Fitting a minibinder to an HMA domain

How does a small protein grip a surface that mixes greasy side chains, exposed backbone and charges of both signs? Nonpolar groups need close packing, while polar groups need partners to replace the water they lose on burial. This is the problem posed by a site on an HMA domain-containing protein from Spirochaetota, paired here with an 83-residue minibinder. All structures and effects on binding described here come from computation, not from experiment.

Target sequence: MKTKTITINGMHCGSCVKLIKDEFAKIETIHSVDIDLGKKEAVIEYSSDELDLHELDTLIQPFGFSIIDKKKLNLN

Starting binder sequence: SARRAARRLLRRLERRPKEAIRVYRDFVREAERSRSRDERRVLRILKRKVREQGVDFDIMTNELRAYAITRNLIKEVIEELAN

At the start, binder Gln53 in helix 3 hydrogen bonds with target Gly14 and Ser15, and binder Asn62, in a loop, bonds to the backbone of target Pro62. Along binder helix 4, Leu64, Arg65 and Ala68 gather around target Phe63. Binder Arg65 also bonds to the target backbone, and binder Ile69 rests on target Ser15. Each trial mutates the running best, initially this starting binder.

Q: What happens when Gln53His in helix 3 is combined with Ile69His and Asn72Arg in helix 4?

A: The combination is expected to reduce affinity greatly and is dropped. The variant cannot be placed on the target with confidence, so its contacts are unknown. Disturbing both binder residues that meet target Ser15 may be costly, but no single mutation can be blamed.

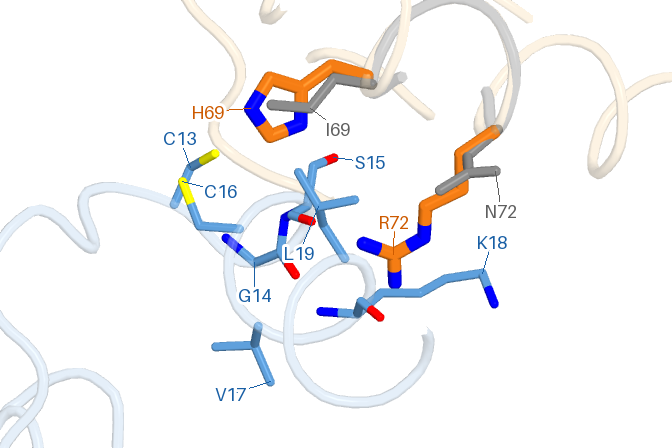
Ile69His and Asn72Arg are overlaid on the earlier pose near target Ser15, Lys18 and Leu19, with old side chains gray, new ones orange and target residues blue. Throughout, dashed lines are the polar contacts of just the one model drawn; the text counts only contacts that most of the models share.

Q: How does Leu64Lys, early in helix 4, fare?

A: It is expected to enhance affinity, and the variant becomes the running best. Lysine lies against target Pro62 and Phe63 just as leucine did, so the contacts do not explain the gain. Its unbranched chain may fit more easily while leaving the charged tip in water.

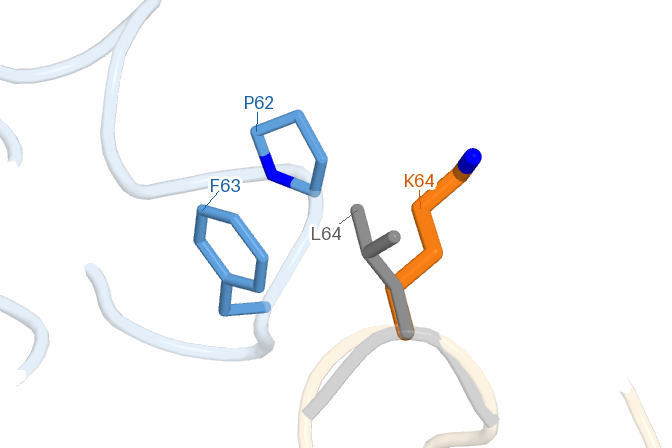
Leu64Lys is shown beside target Pro62 and Phe63.

Q: What if Arg65Glu reverses the charge at the next position?

A: A large reduction in affinity is expected, so arginine stays. It donated hydrogen bonds to the backbone of target Gly10 and Phe63 and packed against target Cys16, Phe63 and Phe65. Glutamate is shorter and cannot donate to backbone carbonyls, which may be why no reliable binding arrangement emerges.

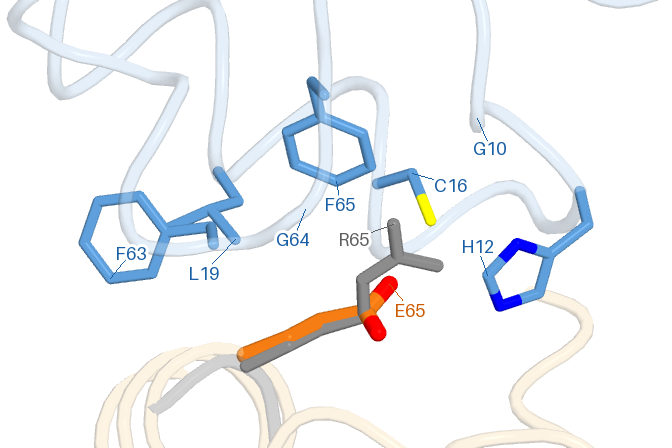
Arg65Glu is shown among target Gly10, Cys16, Phe63 and Phe65.

Q: What comes of Gly54Phe, in the loop after helix 3, together with Arg65Ile and Ile69Glu?

A: This set is expected to reduce affinity sharply and is discarded. The binder's placement becomes uncertain. Isoleucine cannot reproduce arginine's side-chain hydrogen bonds, but added bulk near target Cys13 or a new charge near target Ser15 could also contribute.

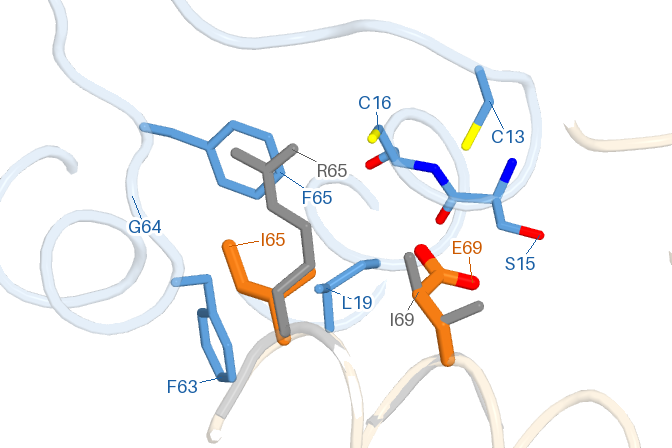
Arg65Ile and Ile69Glu are overlaid on the earlier pose near target Ser15, Cys16 and Phe63.

Q: What does Asn72Met do farther along helix 4?

A: Methionine is expected to enhance affinity and joins Lys64 in the running best. Asparagine only grazed target Lys18 and Asp22, whereas methionine packs against target Lys18 and Leu19. A longer, nonpolar chain plausibly suits the leucine and the hydrocarbon stem of the lysine. Nearby, binder Ala68 gains packing with target Phe63, and binder Glu76 forms a salt bridge with target Lys18.

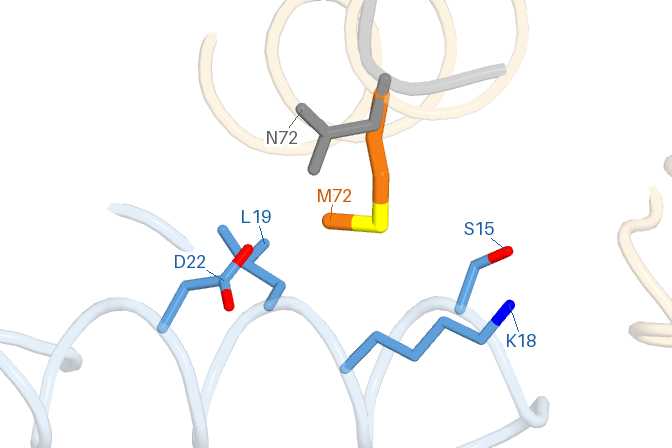
Asn72Met is shown with target Ser15, Lys18, Leu19 and Asp22.

Q: Does adding a methyl group to the loop through Gly54Ala matter?

A: Affinity is expected to stay about the same, and the running best keeps glycine. Glycine brushed target His12 and Cys13, and alanine brushes only the cysteine. There seems to be room for a methyl group, but little for it to grip.

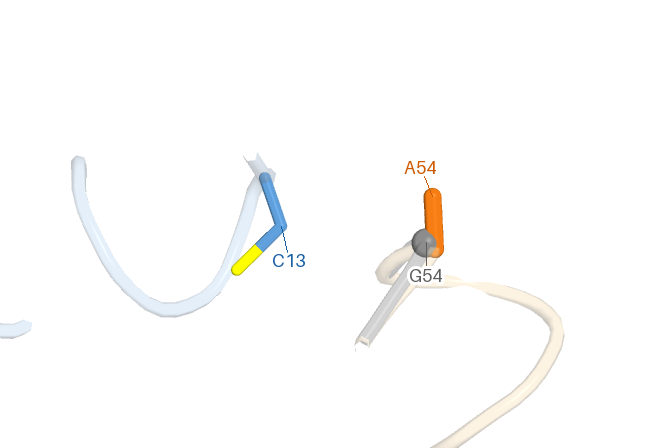
Gly54Ala is shown next to target Cys13.

Q: How do Gln53Met, Arg65Val and Glu76Gln behave together?

A: They are expected to reduce affinity greatly, and none is kept. No dependable pose is found. Valine cannot make arginine's bonds to the target backbone, methionine lacks glutamine's amide near target Ser15, and neutral glutamine cannot form the salt bridge with target Lys18. Any of these could matter.

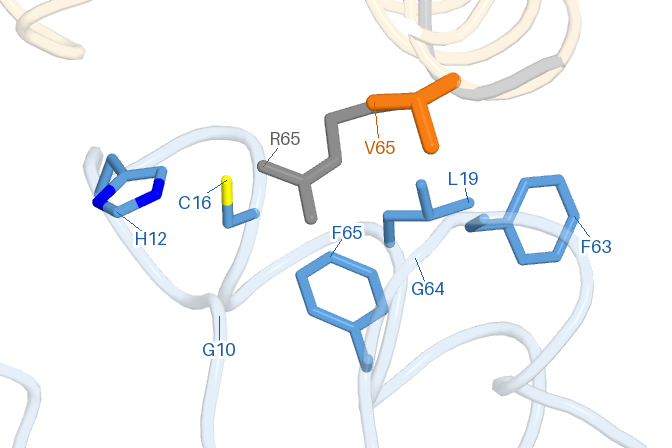
Arg65Val is overlaid on the earlier pose near target Gly10, Phe63, Gly64 and Phe65.

Q: What follows when Asn62Ser, Arg65Ala and Leu73Gly shorten side chains in and just before helix 4?

A: Expected affinity falls steeply, leaving the running best unchanged. Binder Asn62 and Arg65 both bonded to the target backbone and leaned on target Phe63, while binder Leu73 hardly reached target Ser15. The new pose is too uncertain to read, though lost reach and glycine's tendency to loosen helices are both plausible causes.

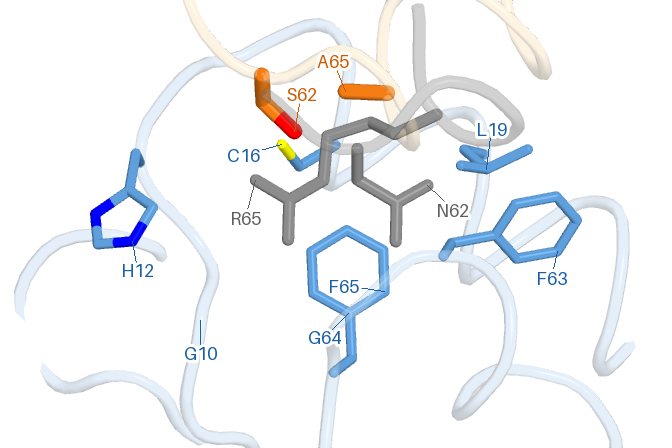
Arg65Ala and Asn62Ser are shown with target Gly10, Phe63, Gly64 and Phe65.

Q: What is the effect of Val55Asn, which makes a loop residue polar?

A: It is expected to reduce affinity by a wide margin, so valine remains. Valine made only glancing contact with target Cys13 and Ser15, and asparagine adds a hydrogen bond to that serine. These contacts do not account for the loss. Perhaps the bond fails to repay the cost of removing water from the amide, or valine helps shape the loop.

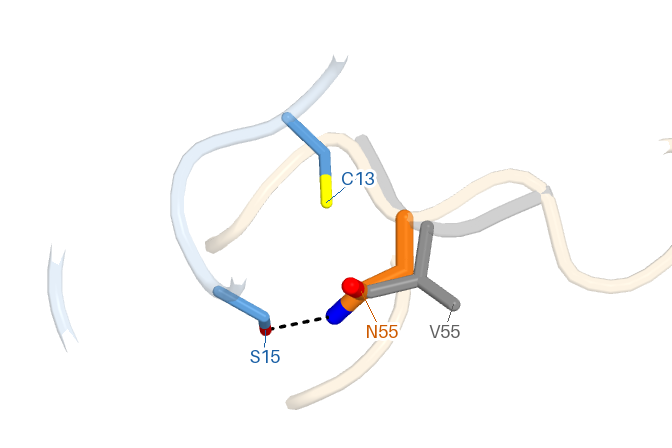
Val55Asn is shown beside target Cys13 and Ser15.

Q: How does the interface respond to Ala68Val, within helix 4?

A: Valine is expected to reduce affinity greatly and is not adopted. Alanine touched both target Leu19 and Phe63, but valine keeps only the leucine. Binder Met72 loses target Leu19, and binder Glu76 loses its salt bridge, although binder Val55 gains packing with target Cys13. The branched side chain probably shifts a closely seated helix.

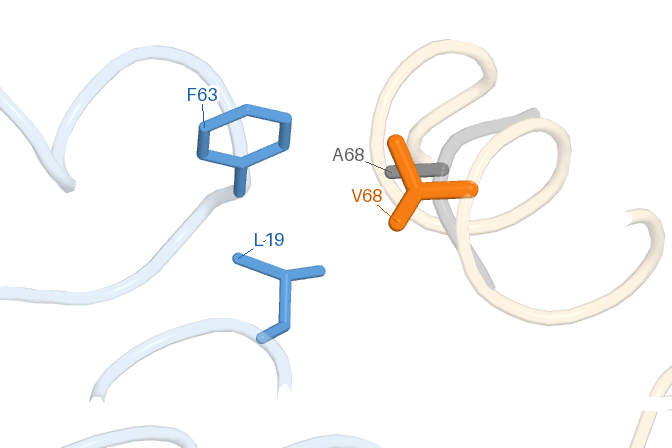
Ala68Val is shown with target Leu19 and Phe63.

Q: What about an aromatic ring in the loop, through Val55Phe?

A: Much lower affinity is expected, and valine again stays. The ring only skims target Cys13. Binder Gln53 gains a hydrogen bond to target Ser15, but binder Ala68 parts from target Phe63 and the salt bridge to target Lys18 disappears. Extra bulk in this loop may disturb how helix 4 sits.

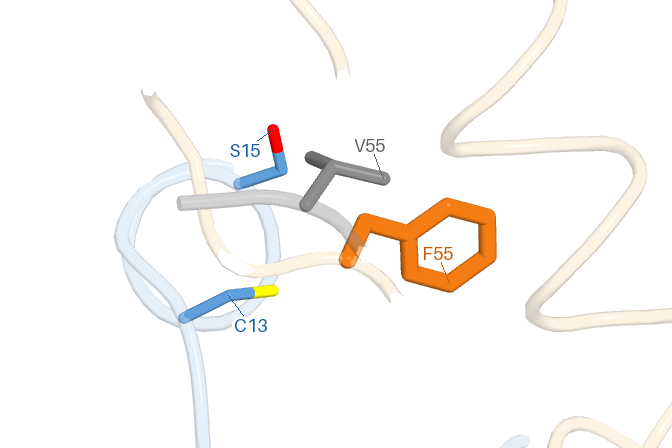
Val55Phe is shown near target Cys13 and Ser15.

Q: Where does Gly54Gln, at the neighboring loop position, lead?

A: It is expected to reduce affinity and is set aside. Glutamine makes only faint contact with target Cys13. Next door, binder Gln53 stops packing against target Gly14 and trades its bond to the backbone of target Ser15 for one to the side chain. Since alanine was tolerated, the longer side chain is a likelier cause than the loss of glycine's flexibility.

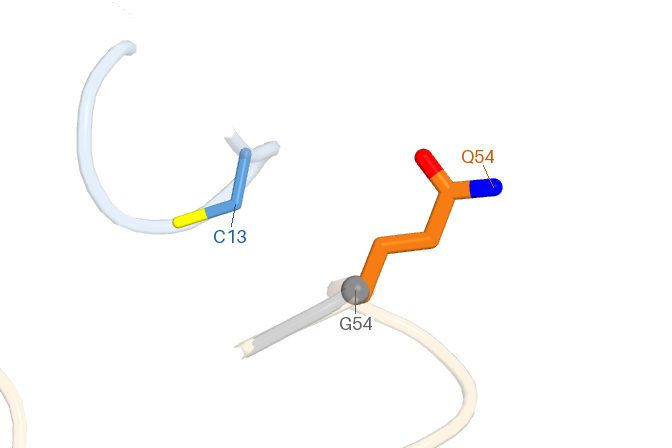
Gly54Gln is shown beside target Cys13.

Q: What does Arg65Glu do now that the binder carries Met72?

A: Once more it is expected to reduce affinity greatly, and arginine is retained. Arginine's hydrogen bonds here reached the backbone of target Gly10, Phe63 and Gly64, while the glutamate variant has no trustworthy placement. Better packing farther along the helix apparently cannot compensate.

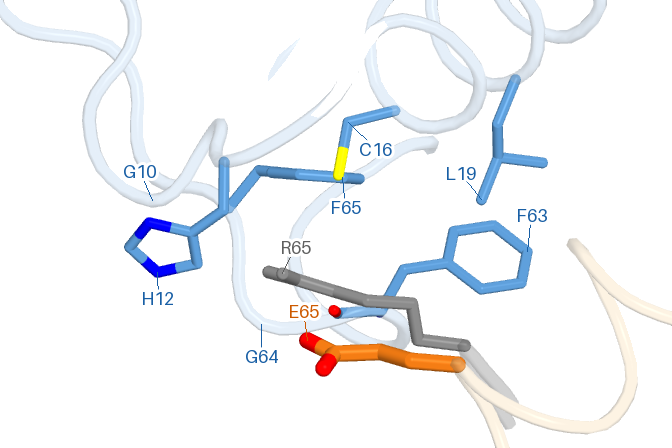
Arg65Glu is overlaid on the earlier pose among target Gly10, Cys16, Phe63 and Gly64.

Q: What happens when Met72Arg adds a positive charge to helix 4?

A: The mutation is expected to reduce affinity sharply, so methionine stays. Arginine keeps the packing with target Lys18 and forms a salt bridge with target Asp22, but gives up target Leu19. Binder Ala68 loses target Phe63, and binder Gln53 rearranges as it did with Gly54Gln. The new charge pair seems not to offset a poorer fit across the site.

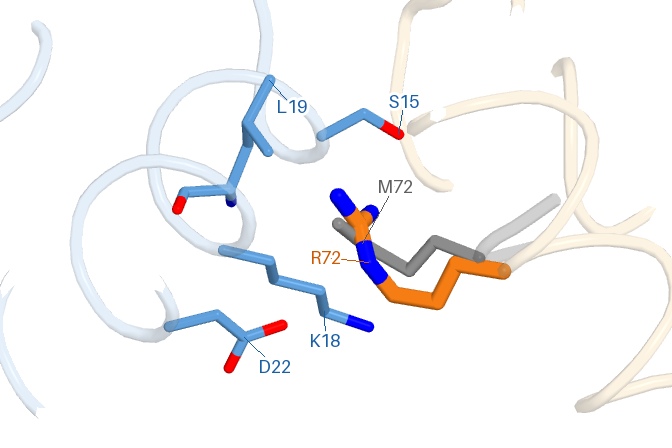
Met72Arg is shown with target Lys18, Leu19 and Asp22.

Q: What results from Asn62Gly, in the loop leading into helix 4?

A: A large loss of affinity is predicted, and asparagine is kept. Its hydrogen bond to the backbone of target Pro62 and its packing with target Phe63 vanish, with no lasting contact from glycine. Among other shifts, binder Arg65 loses target Cys16. The asparagine may both hold the target and steady the start of the helix.

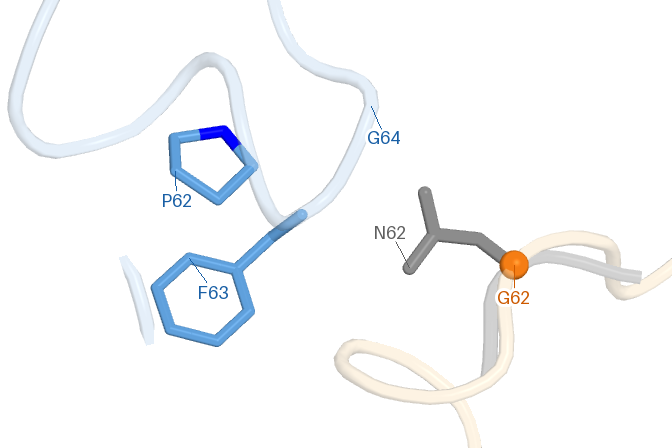
Asn62Gly is shown beside target Pro62, Phe63 and Gly64.

Q: How does the binder fare with Gln53Asp in helix 3, Gly54Ala in the loop and Thr70Val in helix 4?

A: Together they are expected to enhance affinity, and all three enter the running best. Aspartate preserves the backbone bond and packing with target Gly14, engages the side chain of target Ser15 in place of its backbone, and adds a salt bridge with target Lys18. Binder Ala54 scarcely meets target Cys13, binder position 70 has no stable target contact before or after, and binder Met72 exchanges target Leu19 for Ser15. An acid near a lysine and the start of a target helix is an appealing explanation, but this trial does not isolate it.

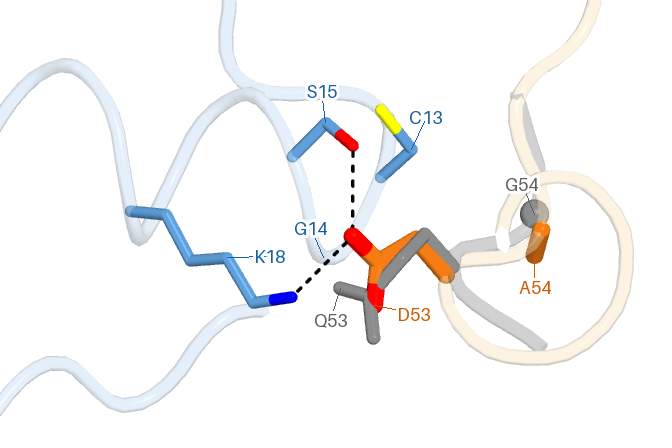
Gln53Asp and Gly54Ala are shown with target Cys13, Gly14, Ser15 and Lys18.

Q: What does removing a charge through Lys64Met do?

A: It is expected to leave affinity essentially unchanged, so lysine stays. Methionine covers target Pro62 and Phe63 as lysine did. This suggests that the earlier gain over leucine owed more to a flexible, unbranched chain than to positive charge.

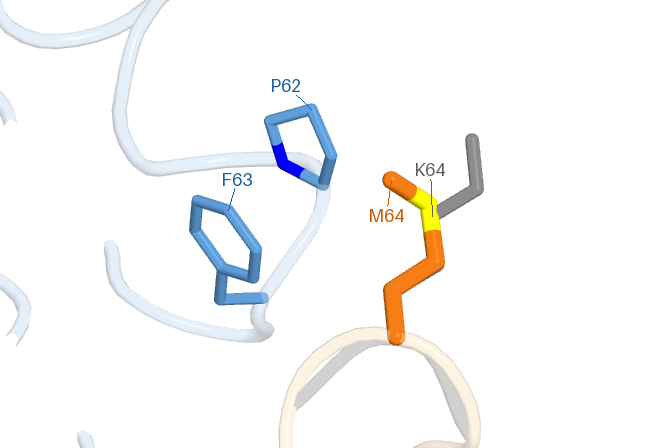
Lys64Met is shown against target Pro62 and Phe63.

The best design overall carries Gln53Asp, Gly54Ala, Leu64Lys, Thr70Val and Asn72Met. Together these mutations are expected to enhance affinity greatly over the start, and the interface is modelled with confidence.

Final binder sequence: SARRAARRLLRRLERRPKEAIRVYRDFVREAERSRSRDERRVLRILKRKVREDAVDFDIMTNEKRAYAIVRMLIKEVIEELAN

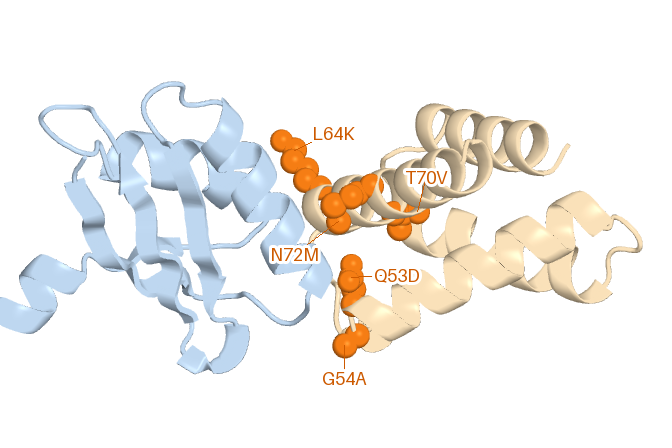
The whole final complex is shown with the target pale blue, the binder pale orange and the side chains that differ from the start as orange spheres.

For this target, the predictions favor a binder that pairs with exposed backbone while covering the nonpolar surface beside it. Binder Arg65 does both, bonding to the backbone of target Gly10, Phe63 and Gly64 and lying against target Cys16, Phe63 and Phe65. Binder Asn62 plays a similar part at target Pro62 and Phe63. Around them, the favored binder side chains are a long, unbranched one at 64, a small alanine at 68 and a flexible, nonpolar methionine at 72. Acids at binder positions 53 and 76 pair with target Lys18, and binder Ile59 and Ile69 cover target His12 and Ser15 respectively, although none of these four positions is tested alone.

The predictions disfavor replacing binder Arg65, stripping the side chain from binder Asn62 or enlarging binder Ala68. In the binder's loop, they favor glycine or alanine at 54 and valine over asparagine or phenylalanine at 55. They also caution against valuing a polar contact in isolation: binder Asn55 gains a hydrogen bond and binder Arg72 a salt bridge, yet each is expected to reduce affinity greatly.